Target, a PrcB C-terminal domain-containing protein from Flavobacteriaceae: MKKIVVCFLLVLNFGCTDNDDNELSPEPFTPVAITPTLIGKNNLNGSEGISQQTTVITNETDWNTFKNEIDSYYQPFGINYTEDYFSETTIDFTSYTVIVIFDQVYGNGGHTIDITDITEYEETIIVTVENLQTGNATSIMTQPYHIVKIPLAAKPIVFE

Starting design, a 63-residue minibinder: QQQQQQAMKKMLEELKEMFKEIKKLSKNPEEEQEIRNEIINVFLYFFGDEYKKLAKEKKEKSQ

Structure prediction before any mutation:
């Protein structure tokens, strides 16, 4: 029967559409791990006036403003804080992006705030932030921080 | 009030010299910072409000 043969041939022809669908699909993006370079990871004393934050710094002016917030606090003590405790104080923002993480102020020591993963996805870079150490039996004010640089970020950075 | 501000400034000059010596004697930056934080916390117990005002002034002038 002519209609049955045509239906069979149409089924065979539609089986070839899998190739066309695959060619129209966007290329899948494979997530890429980003290895940060440590700038500083320690605790402030909580009176420096640094807010809890997850901040992306992309230029020298904002970087110098941030450093001065800390350094001006320590100047009356005769301490050059960022010079003494940061591995780098001058950053080439044509090649790097800086990520600044400050936690809340705690009433005890032994806290850390930790960048545990940085992964580039199709539309974003995701920075995972955790507290790997959650305090000890001391009675001192502390504010943990974690500051890194990464290769210049071309995508929005999102914290989780 | 005036006596406490004077006492604070005098203590700050003493602390500057102490921190210089701690830096010379310390074997690693993390130990040095722990000692500094402990000393600063004691200082702030006595002078916290006065110091906070001074540090805010320094930050504004440096911008």
């Amino acid at each position: 029967m002519k209609k049955i043969v045509v239906c069979f041939l149409l089924v065979l022809n539609f089986g070839c559409t899998d190739n066309d669908d695959n060619e129209l699909s966007p290329e899948p993006f494979t997530p890429v791990a980003i290895t940060p370079t440590l700038i500083g990871k320690n605790n402030l004393n909580g009176s420096e006036g640094i807010s809890q934050q997850t901040t992306v710094i992309t230029n020298e002016t904002d970087w110098n403003t941030f450093k001065n917030e800390i350094d001006s606090y320590y100047q009356p003590f005769g301490i050059n804080y960022t010079e003494d405790y940061f591995s780098e104080t001058t950053i080439d923002f044509t090649s790097y992006t800086v990520i600044v993480i400050f936690d809340q102020v705690y009433g005890n020591g032994g806290h850390t705030i930790d960048i545990t993963d940085i992964t580039e996805y199709e539309e974003t870079i995701i920075v995972t932030v955790e507290n790997l150490q959650t305090g000890n039996a001391t009675s001192i004010m502390t504010q943990p921080y974690h500051i890194v640089k990464i290769p210049l970020a071309a995508k929005p950075i999102v914290f989780e | 009030q005036q006596q406490q501000q004077q006492a604070m400034k005098k203590m700050l000059e003493e602390l500057k010299e102490m921190f210089k010596e701690i830096k010379k004697l310390s074997k690693n930056p993390e130990e040095e910072q722990e000692i500094r934080n402990e000393i600063i916390n004691v200082f702030l117990y006595f002078f916290g409000d006065e110091y906070k005002k001074l540090a805010k002034e320094k930050k504004e002038k440096s911008q």

The site centred on a largely helical stretch of the target, from S72 to Y85, rich in aromatic side chains. Nearby lay the strand and loop around target N42 to S47, and a loop carrying I140 and M141. Every structure and binding outcome described here came from computation, not experiment.

In the starting design, binder helix 1 laid L12, L15, K16 and F19 against target P76 to I79, while binder K23 formed a salt bridge with target D84. Helix 2 met target F77 with I40, F43 and Y51, and added polar contacts through Q33, R36, N37 and K58. Each step made one or two swaps in the incumbent, the best design so far, and was judged against it.

The first step was K16W. Binder K16, in helix 1, had rested against target F77 and G78. The variant seemed, in the prediction, to bind far less strongly than the incumbent, and it was dropped. The tryptophan reached target I79 and Y85 and hydrogen-bonded to D84, but the binder shifted: its L12 left target P76, and its L15 and F19 left target F77. Accommodating the bulky ring probably cost more packing than it supplied.

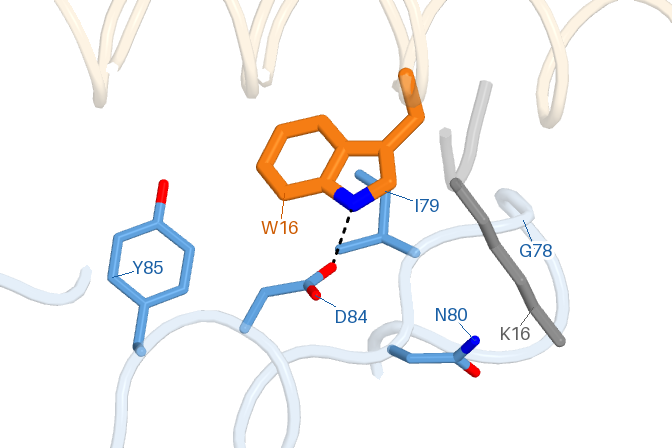
K16W near target I79, D84 and Y85, with the old binder laid onto the new pose, the old side chain gray, the new one orange and target residues blue. These views use one predicted model apiece and draw its polar contacts as dashes; the text counts only contacts that most of the models share.

Next came F43Y and L54M in helix 2, where binder F43 had touched target F77 and binder L54 had touched target P76. Owing to these swaps, the modelled complex weakened sharply, and the incumbent stayed. The variant could not be placed on the target with confidence. An added hydroxyl may have been unwelcome in the nonpolar packing around target F77, though its effect could not be separated from that of the methionine.

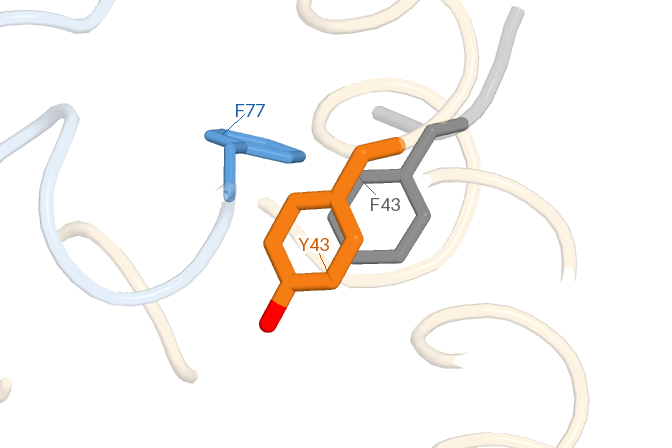
F43Y beside target F77, with the variant laid onto the earlier design's pose.

F19R was paired with S62N. Binder F19, in helix 1, had packed against target F77 and I79, whereas binder S62, at the end of helix 2, only grazed target N68. According to the structural model, the pair greatly decreased binding, so neither was kept. No reliable pose emerged. Putting a charge between two hydrophobic target side chains looked a likelier cause than the change at the periphery.

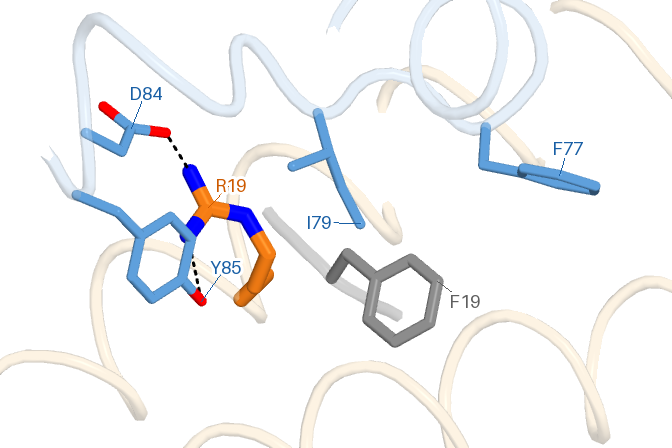
F19R with target F77, I79, D84 and Y85.

L54A shortened the helix 2 leucine that had lain against target P76. Its predicted status was diminished affinity versus the incumbent, which remained in place. Alanine made no steady contact with the target, and binder K58 lost its hydrogen bond to target Q75, although binder E32 gained one to target Y85. A methyl group was probably too short to support this end of the helix against the proline.

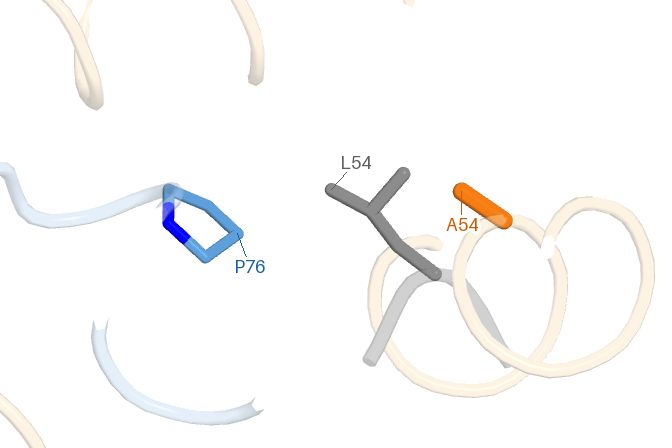
L54A beside target P76.

The following step combined L12Y and K16D in helix 1. Binder L12 had contacted target P76 and F77, and binder K16 had contacted target F77 and G78. Once both swaps were in, the binder was expected to hold the target far more loosely, and they were discarded. Its position on the target became uncertain. Aspartate lacks the long aliphatic stem of lysine, and tyrosine needs more room than leucine, so either could have disturbed the packing on target F77.

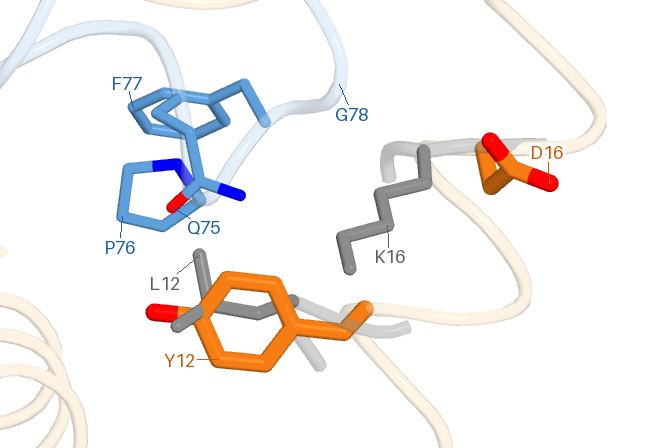
L12Y and K16D along target Q75, P76, F77 and G78.

F19L came with E30R. The ring of binder F19 had covered target F77 and I79, while binder E30, in helix 2, had scarcely reached target N42. It seemed from the modelling that this variant bound much less strongly than the incumbent, and it was set aside. No dependable complex was obtained. Leucine is hydrophobic too, so if position 19 was responsible, the size or flat shape of the ring mattered as well.

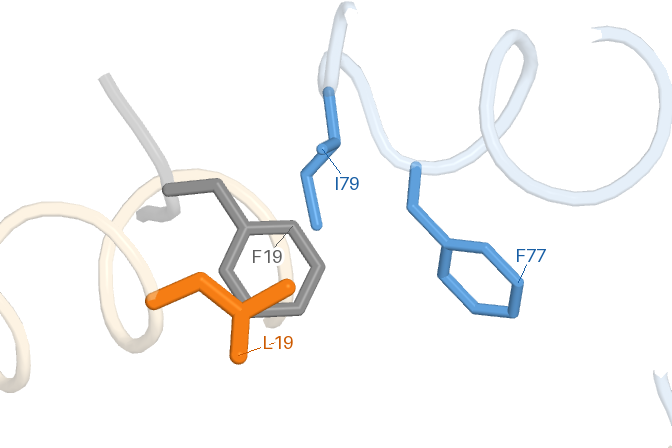
F19L against target F77 and I79.

F19H then changed only that helix 1 phenylalanine, the neighbour of target F77 and I79. Owing to this one swap, the predicted complex became far weaker, and phenylalanine was retained. The binder had no well-defined placement. With no second swap involved, the loss could be assigned to position 19. Histidine is flat and aromatic but smaller and more polar, which suggested that this patch favored a large, nonpolar ring.

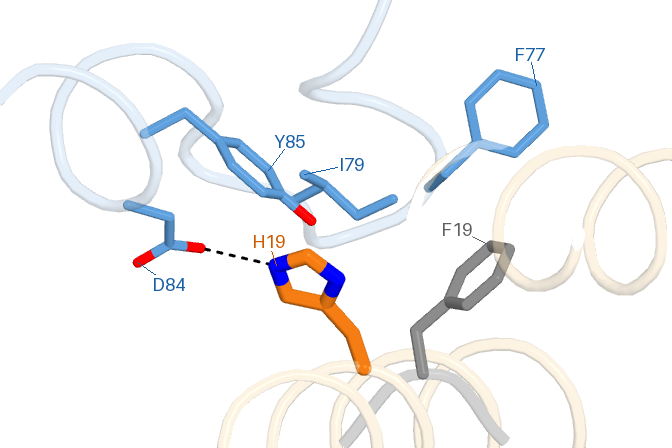
F19H with target F77, I79, D84 and Y85.

Y51N and A55S were made together in helix 2. Binder Y51 had packed against target Y73, P76 and F77 and hydrogen-bonded to the Y73 backbone, while binder A55 had only brushed target Y73. According to the model, binding fell steeply, and the incumbent stood. No trustworthy pose was found. Asparagine can form hydrogen bonds but has neither the reach nor the broad face of tyrosine, making Y51N the more plausible cause, though it was not tested alone.

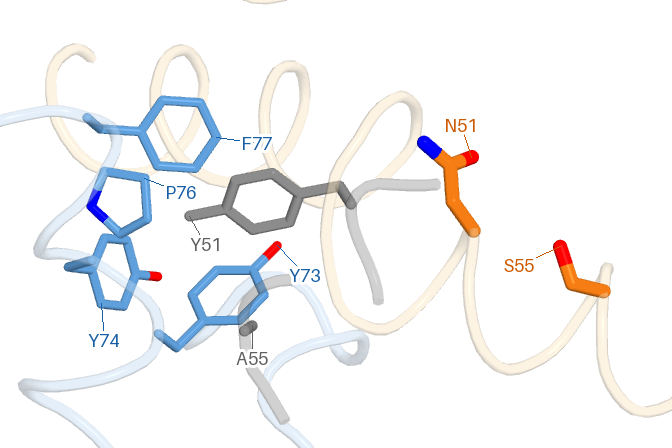
Y51N and A55S near target Y73, Y74, P76 and F77, with the variant laid onto the earlier design's pose.

F19L appeared again, now with E32D in helix 2. Binder F19 had sat against target F77 and I79, and binder E32 had made marginal contact with target Y85. The computed status was affinity greatly diminished, and the pair was dropped. Again the binder could not be placed reliably. Two similar results with different partner swaps pointed toward the shared leucine as a poor substitute for the ring.

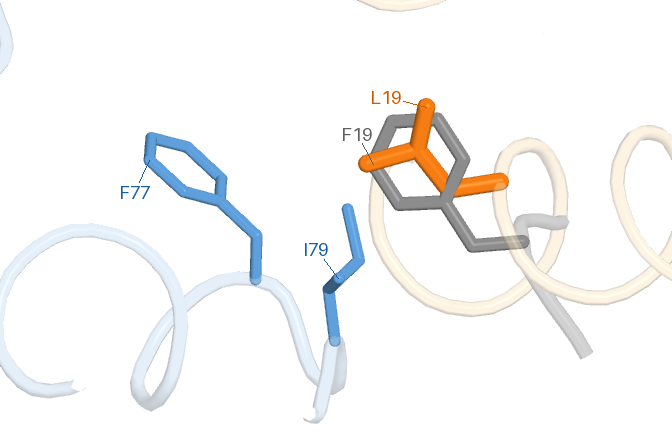
F19L beside target F77 and I79.

N37S and S62A followed, both in helix 2. Binder N37 had hydrogen-bonded to the backbone of target N43, and binder S62 had lain at the fringe of target N68. With these swaps in place, the binder was predicted to bind about as before, so the incumbent was unchanged. The new serine only skimmed target N43 and N45, and the alanine stayed marginal. Binder E38 picked up target I140, while binder K58 lost its bond to target Q75. The N37 hydrogen bond thus appeared dispensable, or its loss was offset.

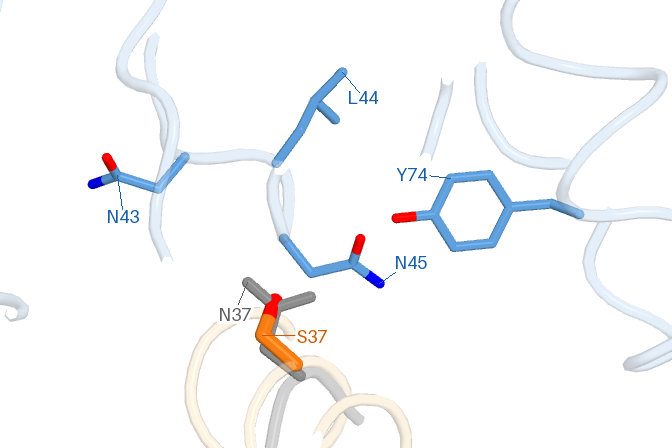
N37S near target N43, L44, N45 and Y74.

The next step made P29E and L44N in helix 2. Binder P29 had hardly met target Y85, and binder L44 had sat loosely by target N45, S47 and Y73. This variant seemed, as modelled, to bind more strongly, and it became the incumbent. Binder N44 hydrogen-bonded to target S47 and Y73, and binder E29 packed against target Y85. Binder E32 also gained packing and a hydrogen bond with that tyrosine, and binder N37 settled against target N45. An amide probably suited the hydroxyls near position 44 better than leucine had, while removing proline may have let the helix adjust. The step did not separate these effects.

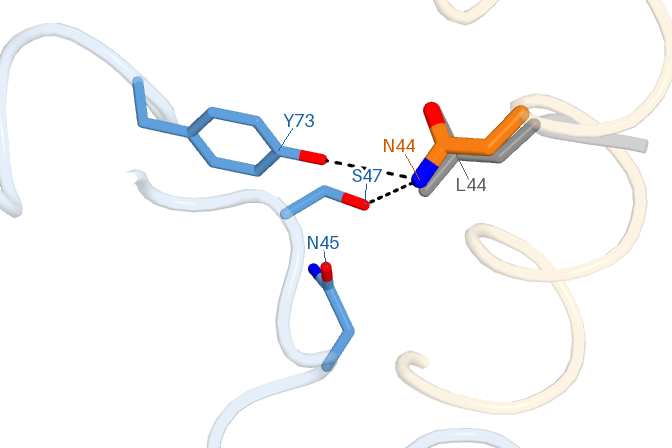
Binder L44N among target N45, S47 and Y73.

R36E and I40L were then made in helix 2. In the new incumbent, binder R36 had packed against target I79, Y81 and Y85 and hydrogen-bonded to Y85, while binder I40 had touched target N45, Y74 and F77. Owing to the pair, the computed complex strengthened, and both swaps were carried forward. Glutamate kept target I79 and Y85, including the hydrogen bond, and leucine kept target Y74 and F77. Binder Q33 and N44 gained hydrogen bonds to target N42 and N45 respectively, while binder L12 and L54 lost target P76. The helix may have seated better against the polar patch, but these mixed changes did not clearly explain the gain.

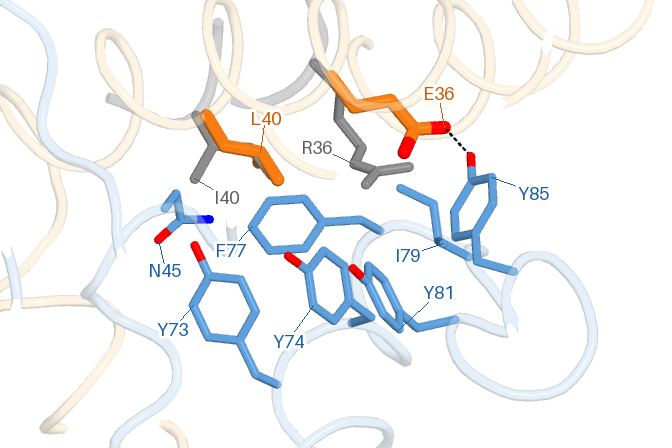
R36E and I40L with target N45, Y74, F77, I79, Y81 and Y85.

A55L enlarged a helix 2 alanine that had no steady target contact in the incumbent. According to the structural model, the swap increased binding, and this variant took over as incumbent. The leucine packed against target Y73 and P76, and binder K58 regained its hydrogen bond to target Q75. The longer nonpolar side chain apparently filled space that alanine could not, covering the proline that binder L54 no longer reached.

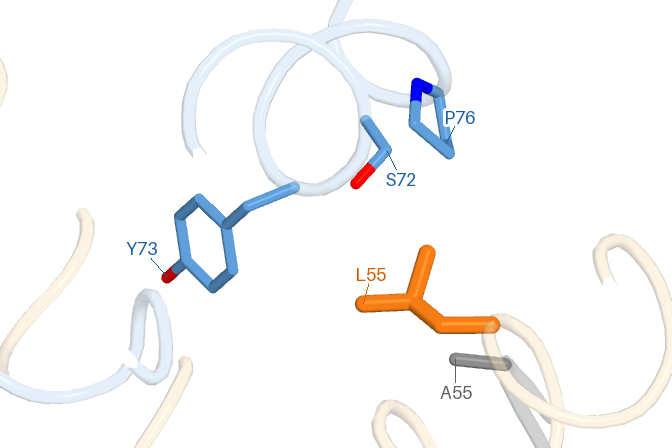
A55L beside target S72, Y73 and P76.

E29L and N41S came next, both in helix 2. Binder E29 had leaned on target Y85, and binder N41 had packed against target I140 and M141 with a hydrogen bond to the M141 backbone. Their predicted status was lower affinity than the incumbent's, and neither was kept. Leucine still met target Y85, but serine held only target I140. Losing the link to target M141 through a shorter side chain was the likelier explanation, although the swaps were not tested apart.

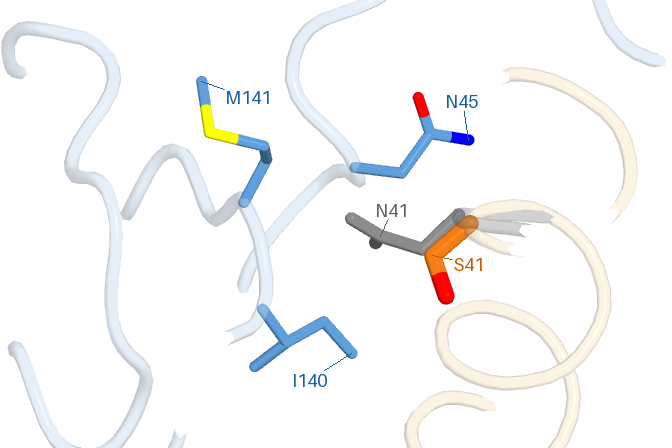
N41S near target N45, I140 and M141.

Q33L replaced a helix 2 glutamine that had hydrogen-bonded to target N42 and Y81 and packed against N42 and Y85. Once it carried the swap, the binder was expected to bind much as before, and the incumbent kept its place. Leucine lay against all three of those target residues, while binder E36 lost its packing on target Y85. Nonpolar contact with the tyrosines may have roughly repaid the missing hydrogen bonds.

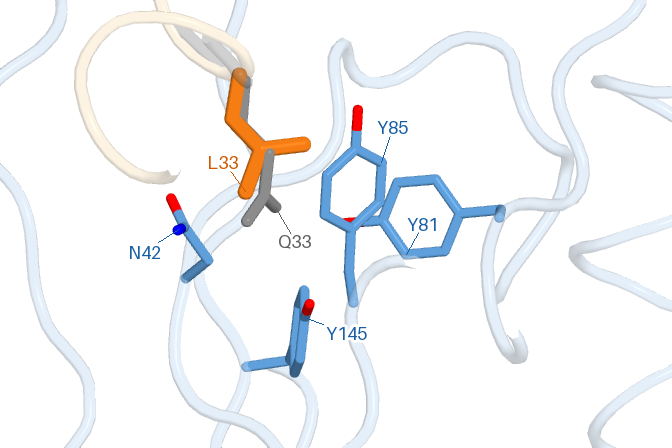
Q33L among target N42, Y81, Y85 and Y145.

E29S shortened the glutamate early in helix 2 that had rested on target Y85. The variant seemed, by computation, to bind about as strongly as the incumbent, and it was not taken up. Serine made only glancing contact with the tyrosine, so packing from position 29 appeared to matter little. The earlier gain from P29E and L44N may therefore have come from the asparagine, or from simply removing proline.

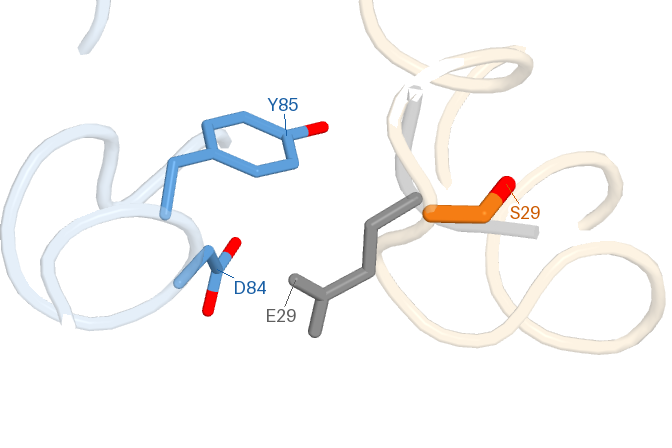
E29S near target D84 and Y85.

L12K and K23F were combined in helix 1. Binder L12 had packed against target F77, and binder K23 had formed the salt bridge with target D84. Owing to the two swaps, the modelled complex weakened greatly, and the incumbent stayed. No convincing pose remained. One swap put a charge beside a nonpolar ring and the other removed a charge pair, so either or both could have been responsible.

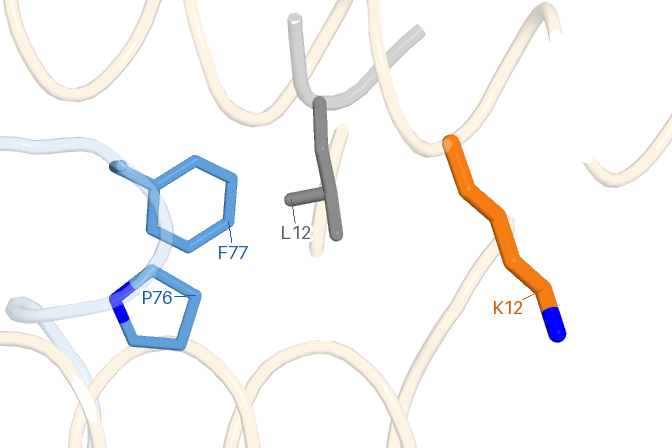
L12K near target P76 and F77, with the variant laid onto the earlier design's pose.

K16S was paired with N37D. Binder K16, in helix 1, had lain along target F77 and G78, while binder N37, in helix 2, had bonded to the target N43 backbone and touched target N45. According to the model, binding decreased sharply, and the pair was discarded. The binder's placement was unresolved. Serine may have been too short to replace the lysine stem. Since position 37 had earlier tolerated serine, any harm from aspartate more plausibly came from its charge than from loss of the amide.

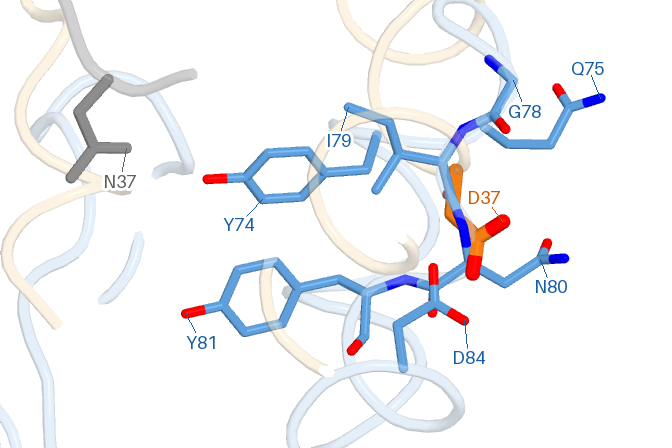
N37D with target Y74, Q75, I79, Y81 and D84, the variant laid onto the earlier design's pose.

The best design overall was the incumbent established by A55L. It carried P29E, R36E, I40L, L44N and A55L, had a confidently modelled interface, and was predicted to bind far better than the start.

Final design: QQQQQQAMKKMLEELKEMFKEIKKLSKNEEEEQEIENEILNVFNYFFGDEYKKLLKEKKEKSQ

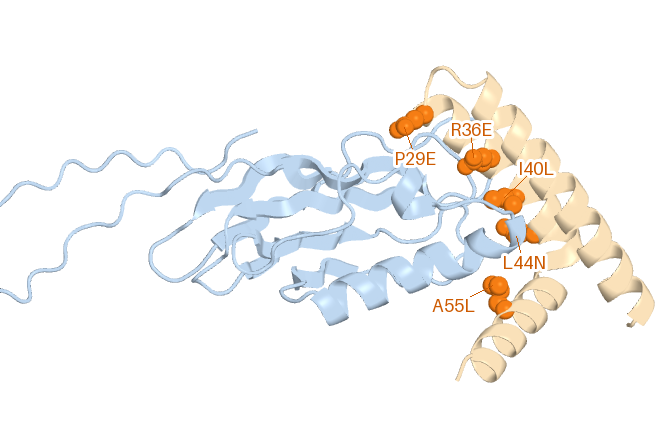
The whole final complex, with the target pale blue, the binder pale orange and the side chains that differ from the start as orange spheres.

Taken together, the predictions favored a nonpolar enclosure for target F77, built from binder L12, L15, F19, L40, F43, Y51 and the stem of K16. Phenylalanine at 19 was the best-supported requirement, while the evidence for L12, F43 and Y51 came only from paired swaps. Beside this core, the models favored a leucine against target P76, supplied first by binder position 54 and later by 55, which also reached target Y73.

Around the core, the favored design used polar side chains long enough to meet their partners. Binder N44 bonded to target N45, S47 and Y73, binder N41 to the target M141 backbone, and binder E32 and E36 to target Y85. Binder K23 and K58 paired with target D84 and Q75 respectively. None of these was tested alone. Binder positions 29, 33 and 37 appeared more permissive, accepting serine, leucine and serine respectively with little predicted change.

The predictions argued against smaller or more polar side chains at binder position 19, tryptophan at 16, and trimming the leucine that covered target P76. Less certainly, they also disfavored short polar residues at 16, 41 or 51, tyrosine at 12 or 43, lysine at 12, aspartate at 37, and giving up the salt bridge at 23.